# Nanobody candidates against a DUF1257 domain-containing protein

The target is a DUF1257 domain-containing protein from a Chloroflexota bacterium.

Target sequence: MSHFTRVRTQFRDLDRMRTALVDLGYTVEEGAVRGYQGRQEKADIVVRTDTDFDIGFRREGESVIMVGDFWGLRINRSEFLQQVTQRYAYLTVSEQAAANGWQMTTEEVQEDGSIRLVMQRWA

Starting nanobody, numbered sequentially from its first residue: QVQLQESGGGLVQAGGSLRLSCKASGITYDIYVPTWYRQAPGKERELVALIFLSGTSATVDSVKGRFTISRDNVQNTVYLEMNNLKPEDTAVYYCNAQDLLTDEDYWGQGTQVTVSS

Predicted starting complex, target first:
């Protein structure tokens, strides 16, 4: 019986996703997502954990699906996706800001770990 | 389906403070980057501040140290705390939410802020 869950995501840019995952501190590779009892599925991005269970992302048509045996993982699926989405959004906004002539710089790192940024135009 | 409602605008003396609110409804998922814009008479709409779900925020340098953006994810509300207001802050303030995957923008109707000298 397969324990793999496949979830359609709203992500479209695998390279930005890879960058977001690395920024969050994950080890990412290509290859096979490992699951319960040695089951495997192919993915374009494989997120290694401290366990024998991986999280994968695979393009299927225009969509990116997330694949994993979340029964065997020690992470909350919703919290993981939220963190990845947050970093992906930051990277997207930063690229858009730079393309429009805005420079983003750190003004303050707050006690809760959040960052206060300042946006300045170069011209 | 998605609706944004601003409130908290008004008339205030220079040096005063206001807190703008933007309440979102019709969203079944998180807004990726809530943003405040403003438009003064005779000027183009301009960026003021934005905030990520994590609480990380950005403000433009012209309001640095005076404006603070924050969010309450339980109430789906974003705030703009405006302190030490100046006449040049007079504008209609708009709340915006962009779906970063579809490029679809949602806008509120705007709230007037008037700062008298």
């Amino acid at each position: 019986m397969s324990h793999f869950t496949r979830v359609r995501t709203q992500f479209r840019d695998l390279d930005r996703m890879r960058t977001a995952l690395v920024d969050l501190g994950y080890t990412v590779e290509e290859g096979a997502v490992r699951g319960y009892q040695g089951r495997q599925e192919k993915a374009d991005i494989v997120v290694r954990t401290d366990t024998d269970f991986d999280i994968g992302f695979r393009r299927e048509g225009e969509s990116v699906i997330m694949v994993g045996d979340f029964w065997g993982l020690r992470i909350n699926r919703s919290e993981f996706l939220q963190q990845v989405t947050q970093r992906y959004a930051y990277l997207t906004v930063s690229e858009q800001a730079a393309a429009n002539g805005w420079q983003m710089t750190t003004e303050e790192v707050q006690e809760d770990g959040s960052i206060r940024l300042v946006m300045q135009r170069w011209a | 389906q998605v609706q944004l409602q601003e409130s908290g605008g008004g008339l205030v003396q220079a040096g005063g403070s206001l807190r703008l609110s933007c309440k979102a409804s019709g969203i079944t998922y998180d807004i990726y980057v809530p943003t405040w814009y403003r438009q003064a008479p005779g000027k183009e709409r301009e960026l003021v501040a934005l905030i990520f779900l994590s609480g990380t925020s950005a403000t433009v340098d012209s309001v640095k140290g005076r404006f603070t953006i924050s969010r309450d994810n339980v109430q789906n509300t974003v705030y703009l705390e405006m302190n030490n207001l100046k006449p040049e802050d007079t504008a209609v303030y708009y709340c915006n939410a962009q779906d970063l995957l579809t490029d679809e923008d949602y806008w509120g109707q705007g709230t007037q802020v008037t700062v008298s000298s």

All structures and binding outcomes described here were computed by a predictive model; none was measured in the laboratory.

## L53R, T56I and S57N

The first candidate carried three mutations in CDR2, the second binding loop: L to R at position 53, T to I at position 56 and S to N at position 57. It ranked worse than the starting design, which remained the best design so far.

In the starting design, binder L53 packed against target Q86. The T56 side chain hydrogen-bonded to the backbone of target I115 and also lay against I115 and L117. S57 paired backbone to backbone with the same two target residues. The model gave no dependable placement for the replacements, so their new contacts cannot be read. One possible cost is that isoleucine at 56 cannot make the side-chain hydrogen bond that threonine made, but the three changes were not separated.

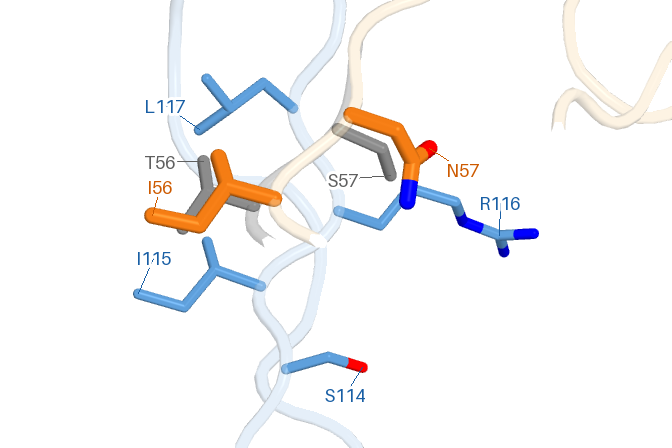
Close-up of S57N and T56I, with the old side chains gray, the new ones orange and target residues S114, I115, R116 and L117 blue. Here and below, any dashes link polar atoms that lie close in one sampled model; some don't hold up in repeat predictions, and the text doesn't count them.

## T56A, S57K and A58M

This candidate combined T to A at position 56, S to K at position 57 and A to M at position 58. The predicted loss was large, and the starting design was kept.

The original T56 and S57 contacts were those just described, and binder A58 sat against target L117 and M119. With the mutations in place, the interface was not modelled with enough certainty to say what replaced them. Methionine is much bulkier than alanine, so crowding at position 58 is a plausible contributor. Alanine at 56 also gives up the threonine's hydrogen bond, and the trial cannot divide the blame.

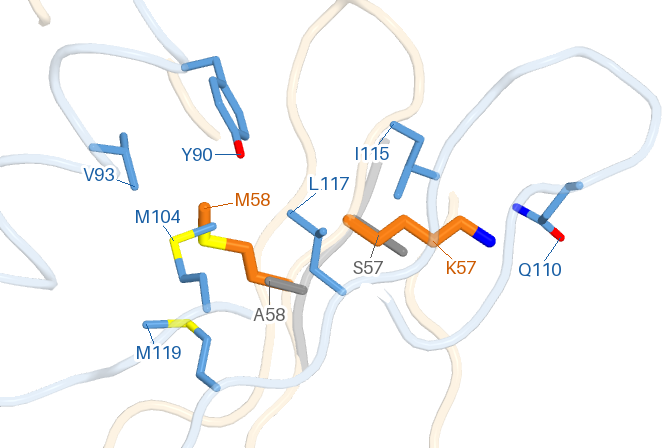
Close-up of A58M and S57K, the variant laid onto the earlier design's pose, with target residues Y90, V93, M104, Q110, I115, L117 and M119.

## S57T

Here a single mutation was made, S to T at position 57. Computed binding went down, so the starting design was retained.

S57 had joined its backbone to the backbones of target I115 and L117. Threonine keeps the hydroxyl and adds only a methyl group, a modest change in size. The predicted pose was too uncertain to show whether the backbone pairing survived, and the contacts therefore offer no explanation for the loss.

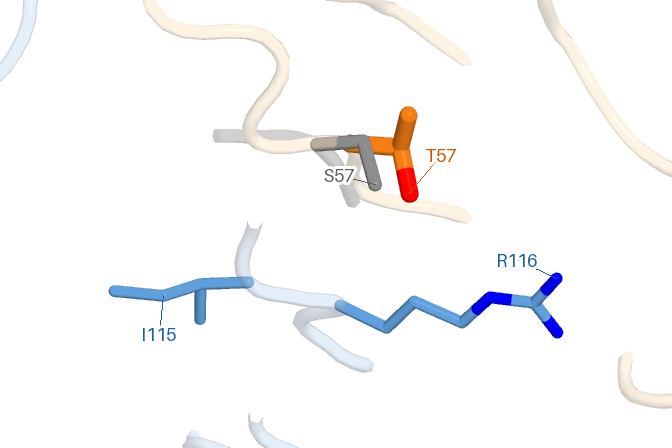
Close-up of S57T, with target residues I115 and R116.

## V33W, A58M and L100W

Three larger side chains entered together: V to W at position 33 in CDR1, A to M at position 58 in CDR2 and L to W at position 100 in CDR3. The candidate ranked far worse, and the starting design stayed in place.

Before the change, binder V33 rested on target V93, A58 on L117 and M119, and L100 on A89. These are small or medium side chains meeting a largely nonpolar surface. No reliable arrangement was found for the new ones. Added bulk at three contact points probably fitted poorly, though which position mattered most is unknown.

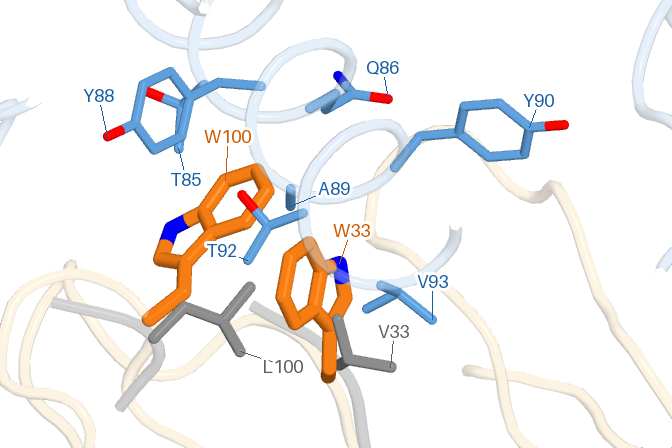
Close-up of L100W and V33W, the variant laid onto the earlier design's pose, with target residues T85, Q86, Y88, A89, Y90, T92 and V93.

## S54P

The next candidate had one mutation, S to P at position 54. It was predicted to bind more weakly, leaving the starting design as the best so far.

The backbone of binder S54 had hydrogen-bonded to target Q86. Proline kept only a slight contact with Q86. Nearby, binder G55 gained a backbone pairing with target I115, while the T56 side chain lost its hydrogen bond to the I115 backbone. Proline's backbone has less hydrogen-bonding capacity than serine's, which may explain the lost link to Q86.

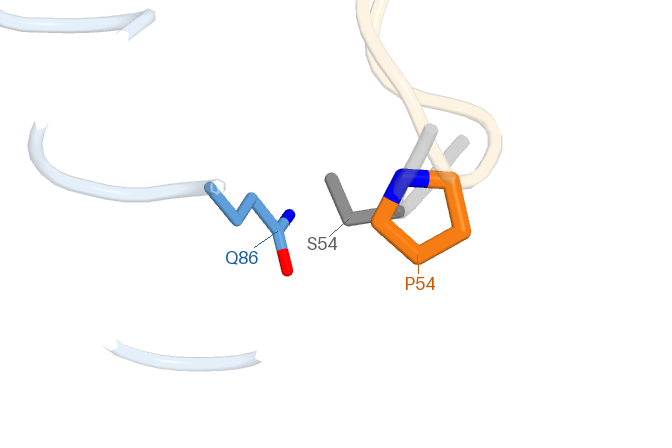
Close-up of S54P, with target residue Q86.

## D30S, Y32H, F52L and T59D

Four mutations were tested together: D to S at position 30, Y to H at position 32, F to L at position 52 and T to D at position 59. The predicted effect was strongly negative, and nothing was carried forward.

Binder D30 and Y32 had no lasting contact with the target. F52, by contrast, packed against target A89, Y90 and V93, and T59 paired backbone to backbone with L117 and M119. The new interface could not be resolved with confidence. Leucine lacks phenylalanine's aromatic ring, so weaker packing at position 52 is one possible cause, but T59D was present too.

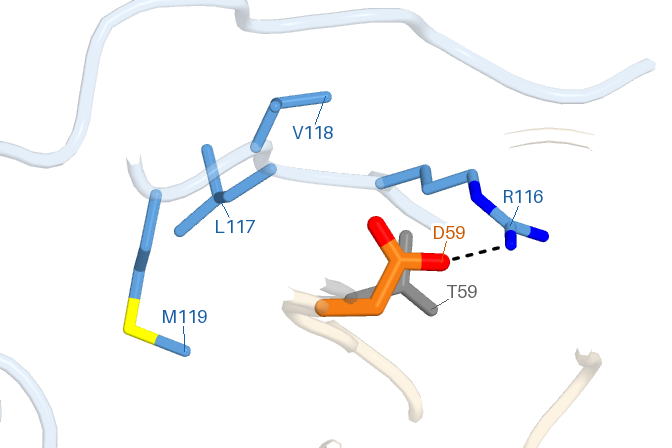
Close-up of T59D, with target residues R116, L117, V118 and M119.

## S57I

Position 57 changed alone again, this time S to I. The candidate ranked worse than the starting design, which was kept.

The residue being replaced was the serine whose backbone paired with target I115 and L117. Isoleucine removes the hydroxyl and adds nonpolar bulk. Its position was not predicted securely, so it is unclear whether the pairing was disturbed; the contacts leave the cause open.

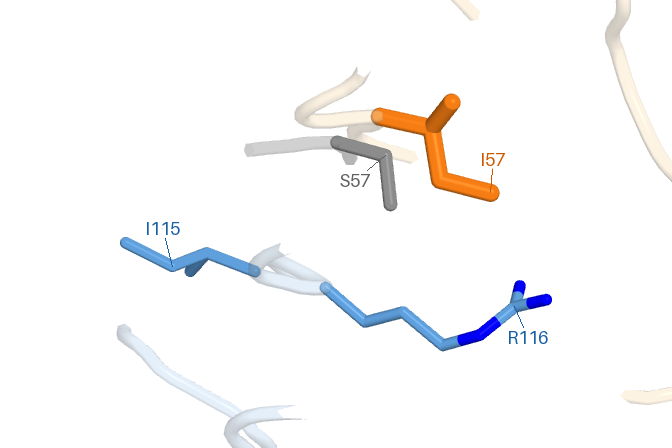
Close-up of S57I, with target residues I115 and R116.

## Y32N

This candidate changed Y to N at position 32 in CDR1. Its predicted binding was about the same, so the mutation was not adopted.

Neither the original tyrosine nor the new asparagine held a stable contact with the target. A large aromatic residue became a small polar one with little consequence, as would be expected of a side chain outside the working interface.

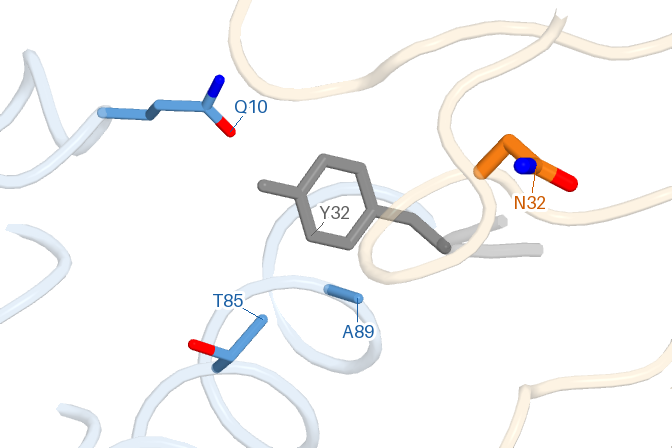
Close-up of Y32N, with target residues Q10, T85 and A89.

## L50I, S54L, G55P and A58T

Four CDR2 mutations came together: L to I at position 50, S to L at position 54, G to P at position 55 and A to T at position 58. Computed binding fell sharply, and the starting design was retained.

Binder L50 had packed against target V93 and M119, and A58 against L117 and M119. The S54 backbone had bonded to Q86, while G55 only grazed S114 and I115. The model could not settle on a convincing pose for the altered loop. Proline is far more rigid than glycine, so a change in loop shape may have contributed; the individual effects remain unknown.

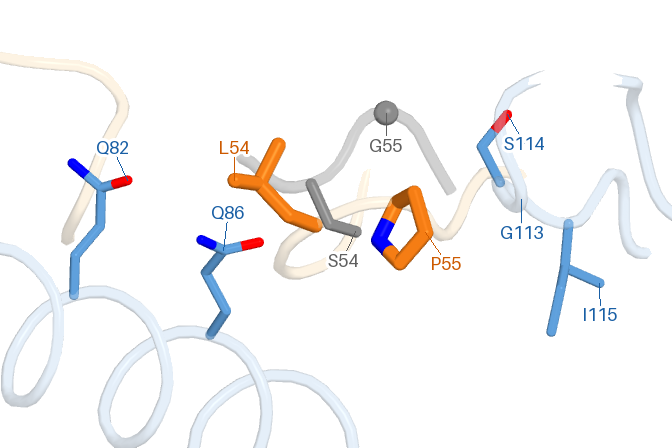
Close-up of S54L and G55P, the variant laid onto the earlier design's pose, with target residues Q82, Q86, G113, S114 and I115.

## D99H

A single CDR3 mutation followed, D to H at position 99. It was predicted to bind more tightly and became the new best design so far.

Binder D99 had made no lasting target contact, whereas H99 packed against target Q10. Elsewhere, binder E46 formed a salt bridge with target R121, K64 formed one with E108, and the L100 backbone hydrogen-bonded to T92. The T56 side chain lost its bond to the I115 backbone. Histidine's larger ring probably helped it reach Q10.

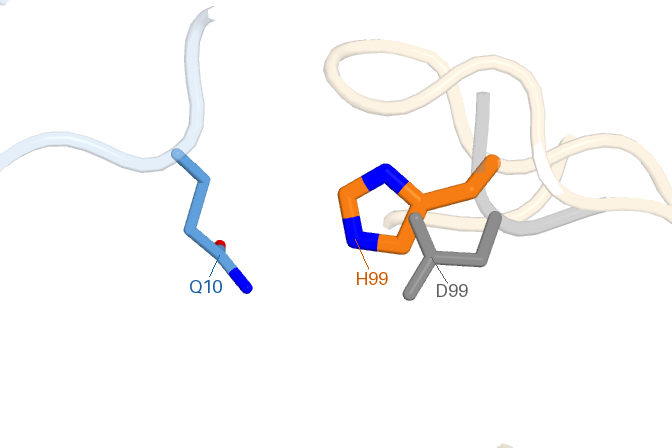
Close-up of D99H, with target residue Q10.

## L50I, F52I, L100W and T102H

Built on the H99 design, this candidate combined L to I at position 50, F to I at position 52, L to W at position 100 and T to H at position 102. It ranked far worse, and the H99 design was kept.

In that design, binder L50 touched target V93 and M104, F52 lay on V93, and T102 rested on Q10 and R12. L100 packed against A89 while its backbone bonded to T92. None of the four replacements was placed reliably. Loss of the aromatic ring at 52 and extra bulk at 100 are both possible problems, but neither was tested alone.

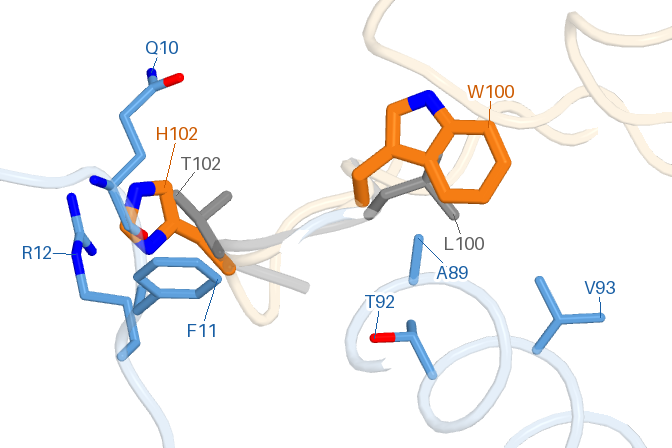
Close-up of L100W and T102H, the variant laid onto the earlier design's pose, with target residues Q10, F11, R12, A89, T92 and V93.

## Q98N, H99N and T102W

Three CDR3 mutations were made: Q to N at position 98, H to N at position 99 and T to W at position 102. The result was a predicted loss, so the H99 design remained the reference.

N98 gave up its predecessor's faint touches on target T92 and Q96, and N99 made much less of Q10 than H99 had. W102 kept the packing on Q10 and R12 and added a side-chain hydrogen bond to the Q10 backbone. Binder F52, T56 and K64 also gained contacts, but both salt bridges and the L100 backbone bond to T92 disappeared. The smaller side chain at 99 may have contributed; clearly, added contacts at 102 did not rescue the group.

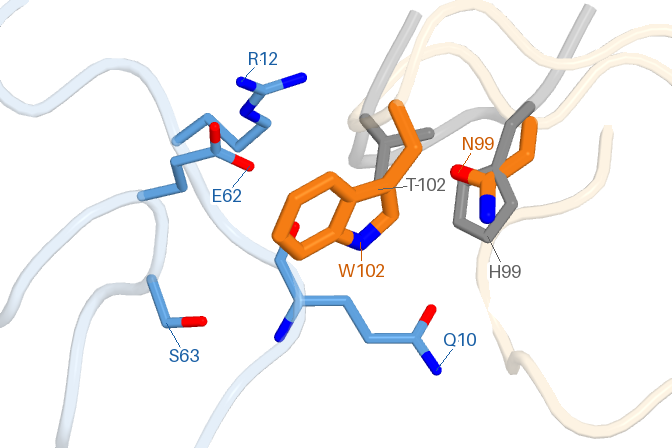
Close-up of T102W and H99N, with target residues Q10, R12, E62 and S63.

## S54D, S57T, L100P and D103E

This candidate joined S to D at position 54, S to T at position 57, L to P at position 100 and D to E at position 103. Computed binding went up, and all four mutations were carried forward.

D54 now packed against target Q86, where S54 had held no steady contact. T57 preserved the backbone pairing with I115 and L117, and P100 retained both the packing on A89 and the backbone bond to T92. E103 kept the salt bridge to R16, added packing on T92 and no longer had the close like-charge approach to D13 seen with D103. Glutamate's longer side chain may suit this spot, but the gain belongs to the group. It came despite the loss of the E46 and K64 salt bridges and of the L101 backbone bond to Y88.

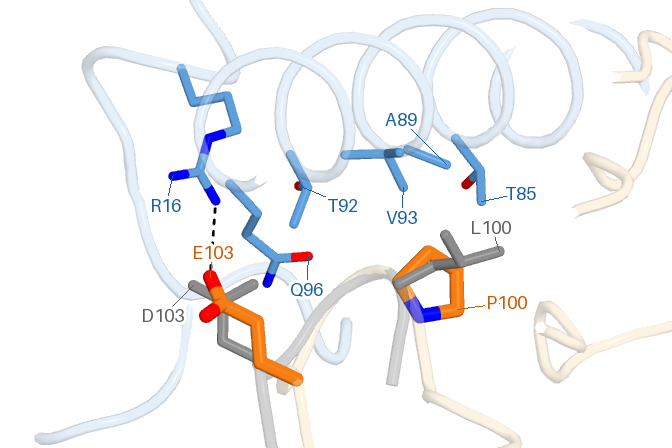
Close-up of L100P and D103E, with target residues R16, T85, A89, T92, V93 and Q96.

## D54S, T57S and E103D

Three positions returned to their earlier residues: D to S at position 54, T to S at position 57 and E to D at position 103, with P100 left in place. The candidate ranked worse, so D54, T57 and E103 stayed.

S54 made only marginal contact with target Q86, while S57 kept the same backbone pairing as T57. D103 lost both the salt bridge to R16 and the packing on T92, leaving a weak touch on Q96. The shorter acid at 103 probably reached less well, although the reversal at 54 could also have mattered.

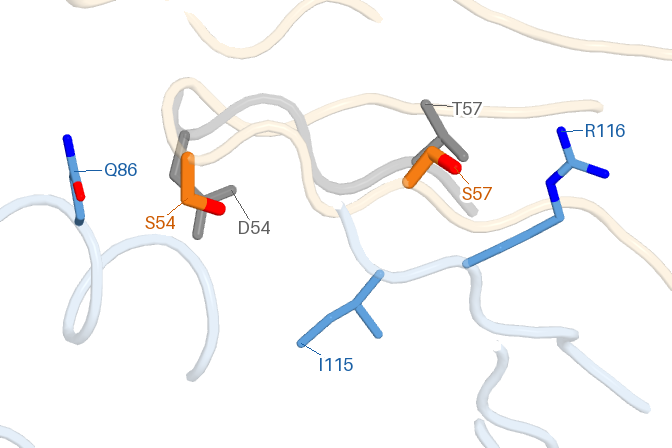
Close-up of T57S and D54S, with target residues Q86, I115 and R116.

## L50F, F52D and L101I

The next combination was L to F at position 50, F to D at position 52 and L to I at position 101. It was predicted to bind more weakly and was set aside.

F50 gained contacts with target M104 and M119 beside V93. D52 kept Y90, picked up A89 and hydrogen-bonded to the Y90 backbone, but lost V93 and M104. I101 still packed against Q10, F11, T85 and Y88, while H99 lost its packing on Q10. A charged side chain in place of F52 is a likely cost in this mostly nonpolar patch.

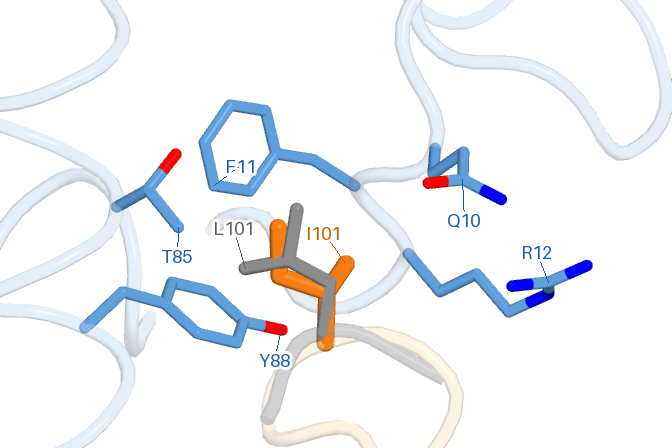
Close-up of L101I, with target residues Q10, F11, R12, T85 and Y88.

## I31D, Q98F and E104V

This candidate brought I to D at position 31, Q to F at position 98 and E to V at position 104. It ranked better than its parent and became the best design so far.

Q98 had only skimmed target Q96; F98 packed against T92, V93 and Q96. Positions 31 and 104 had no stable target contact before or after. T102 gained packing on Q10 as H99 lost it. The broad aromatic side chain at 98 is the most visible candidate for the gain, though the three mutations were not tested apart.

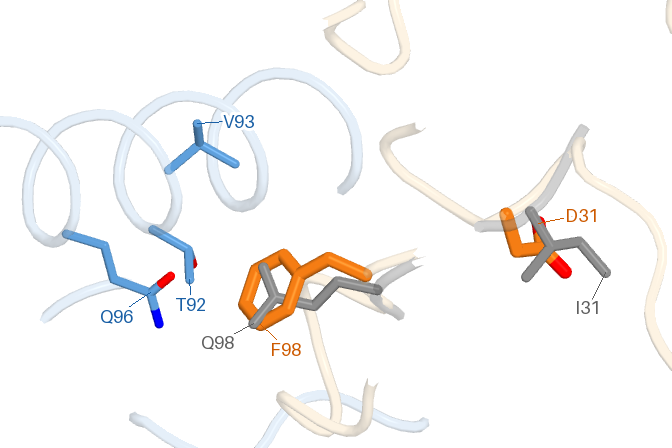
Close-up of Q98F and I31D, with target residues T92, V93 and Q96.

## D30S

One mutation was made in CDR1, D to S at position 30. Predicted binding was essentially unchanged, and D30 was kept.

Neither residue had a steady contact with the target. Removing the negative charge therefore appeared to matter little here.

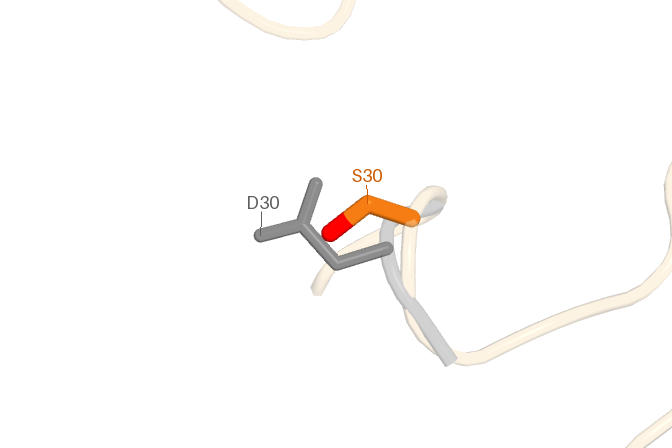
Close-up of D30S, with no target residue close enough to be drawn.

## The best design overall

The best design was the candidate carrying I31D, Q98F and E104V on top of the earlier accepted mutations. It was predicted to bind far more tightly than the starting nanobody.

Best design sequence: QVQLQESGGGLVQAGGSLRLSCKASGITYDDYVPTWYRQAPGKERELVALIFLDGTTATVDSVKGRFTISRDNVQNTVYLEMNNLKPEDTAVYYCNAFHPLTEVDYWGQGTQVTVSS

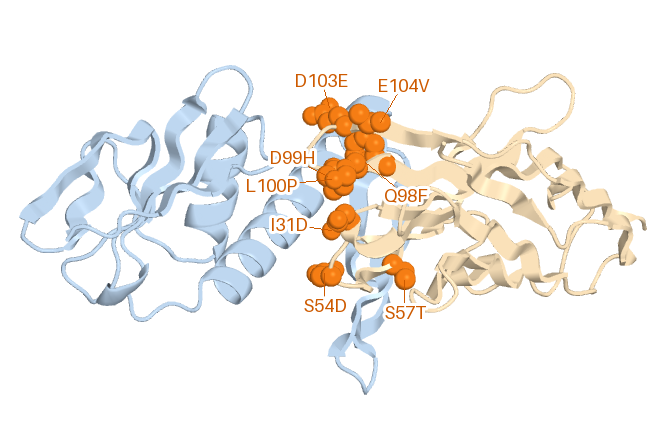
The whole final complex, with the target pale blue, the binder pale orange and side chains that differ from the start shown as orange spheres.

## What this target wants from a binder

The predictions favor a nonpolar CDR2 surface facing target V93, M104, L117 and M119. Binder F52 is central: leucine, isoleucine and aspartate there all appeared in losing groups. L50 and the small A58 also look worth keeping, though their replacements were never tested alone. Around them, the backbones of binder residues 57, 59 and 61 pair with the target strand at I115, L117 and M119. Position 57 depends on context: threonine lost alone in the starting design but was accepted within a later winning group.

In CDR3, the predictions favor histidine at 99, the one gain isolated to a single mutation. They also support an aromatic residue at 98 near T92 and V93, proline at 100 beside A89, and glutamate at 103 facing R16, all with the uncertainty of grouped changes. Aspartate at 54, near Q86, carries the same doubt.

What to avoid, on these predictions, is proline at 54, and probably added bulk at 33, 58 or 100. Positions 30 and 32 tolerated single polar replacements without a predicted gain, so they offer little leverage. More contacts alone did not guarantee a better rank.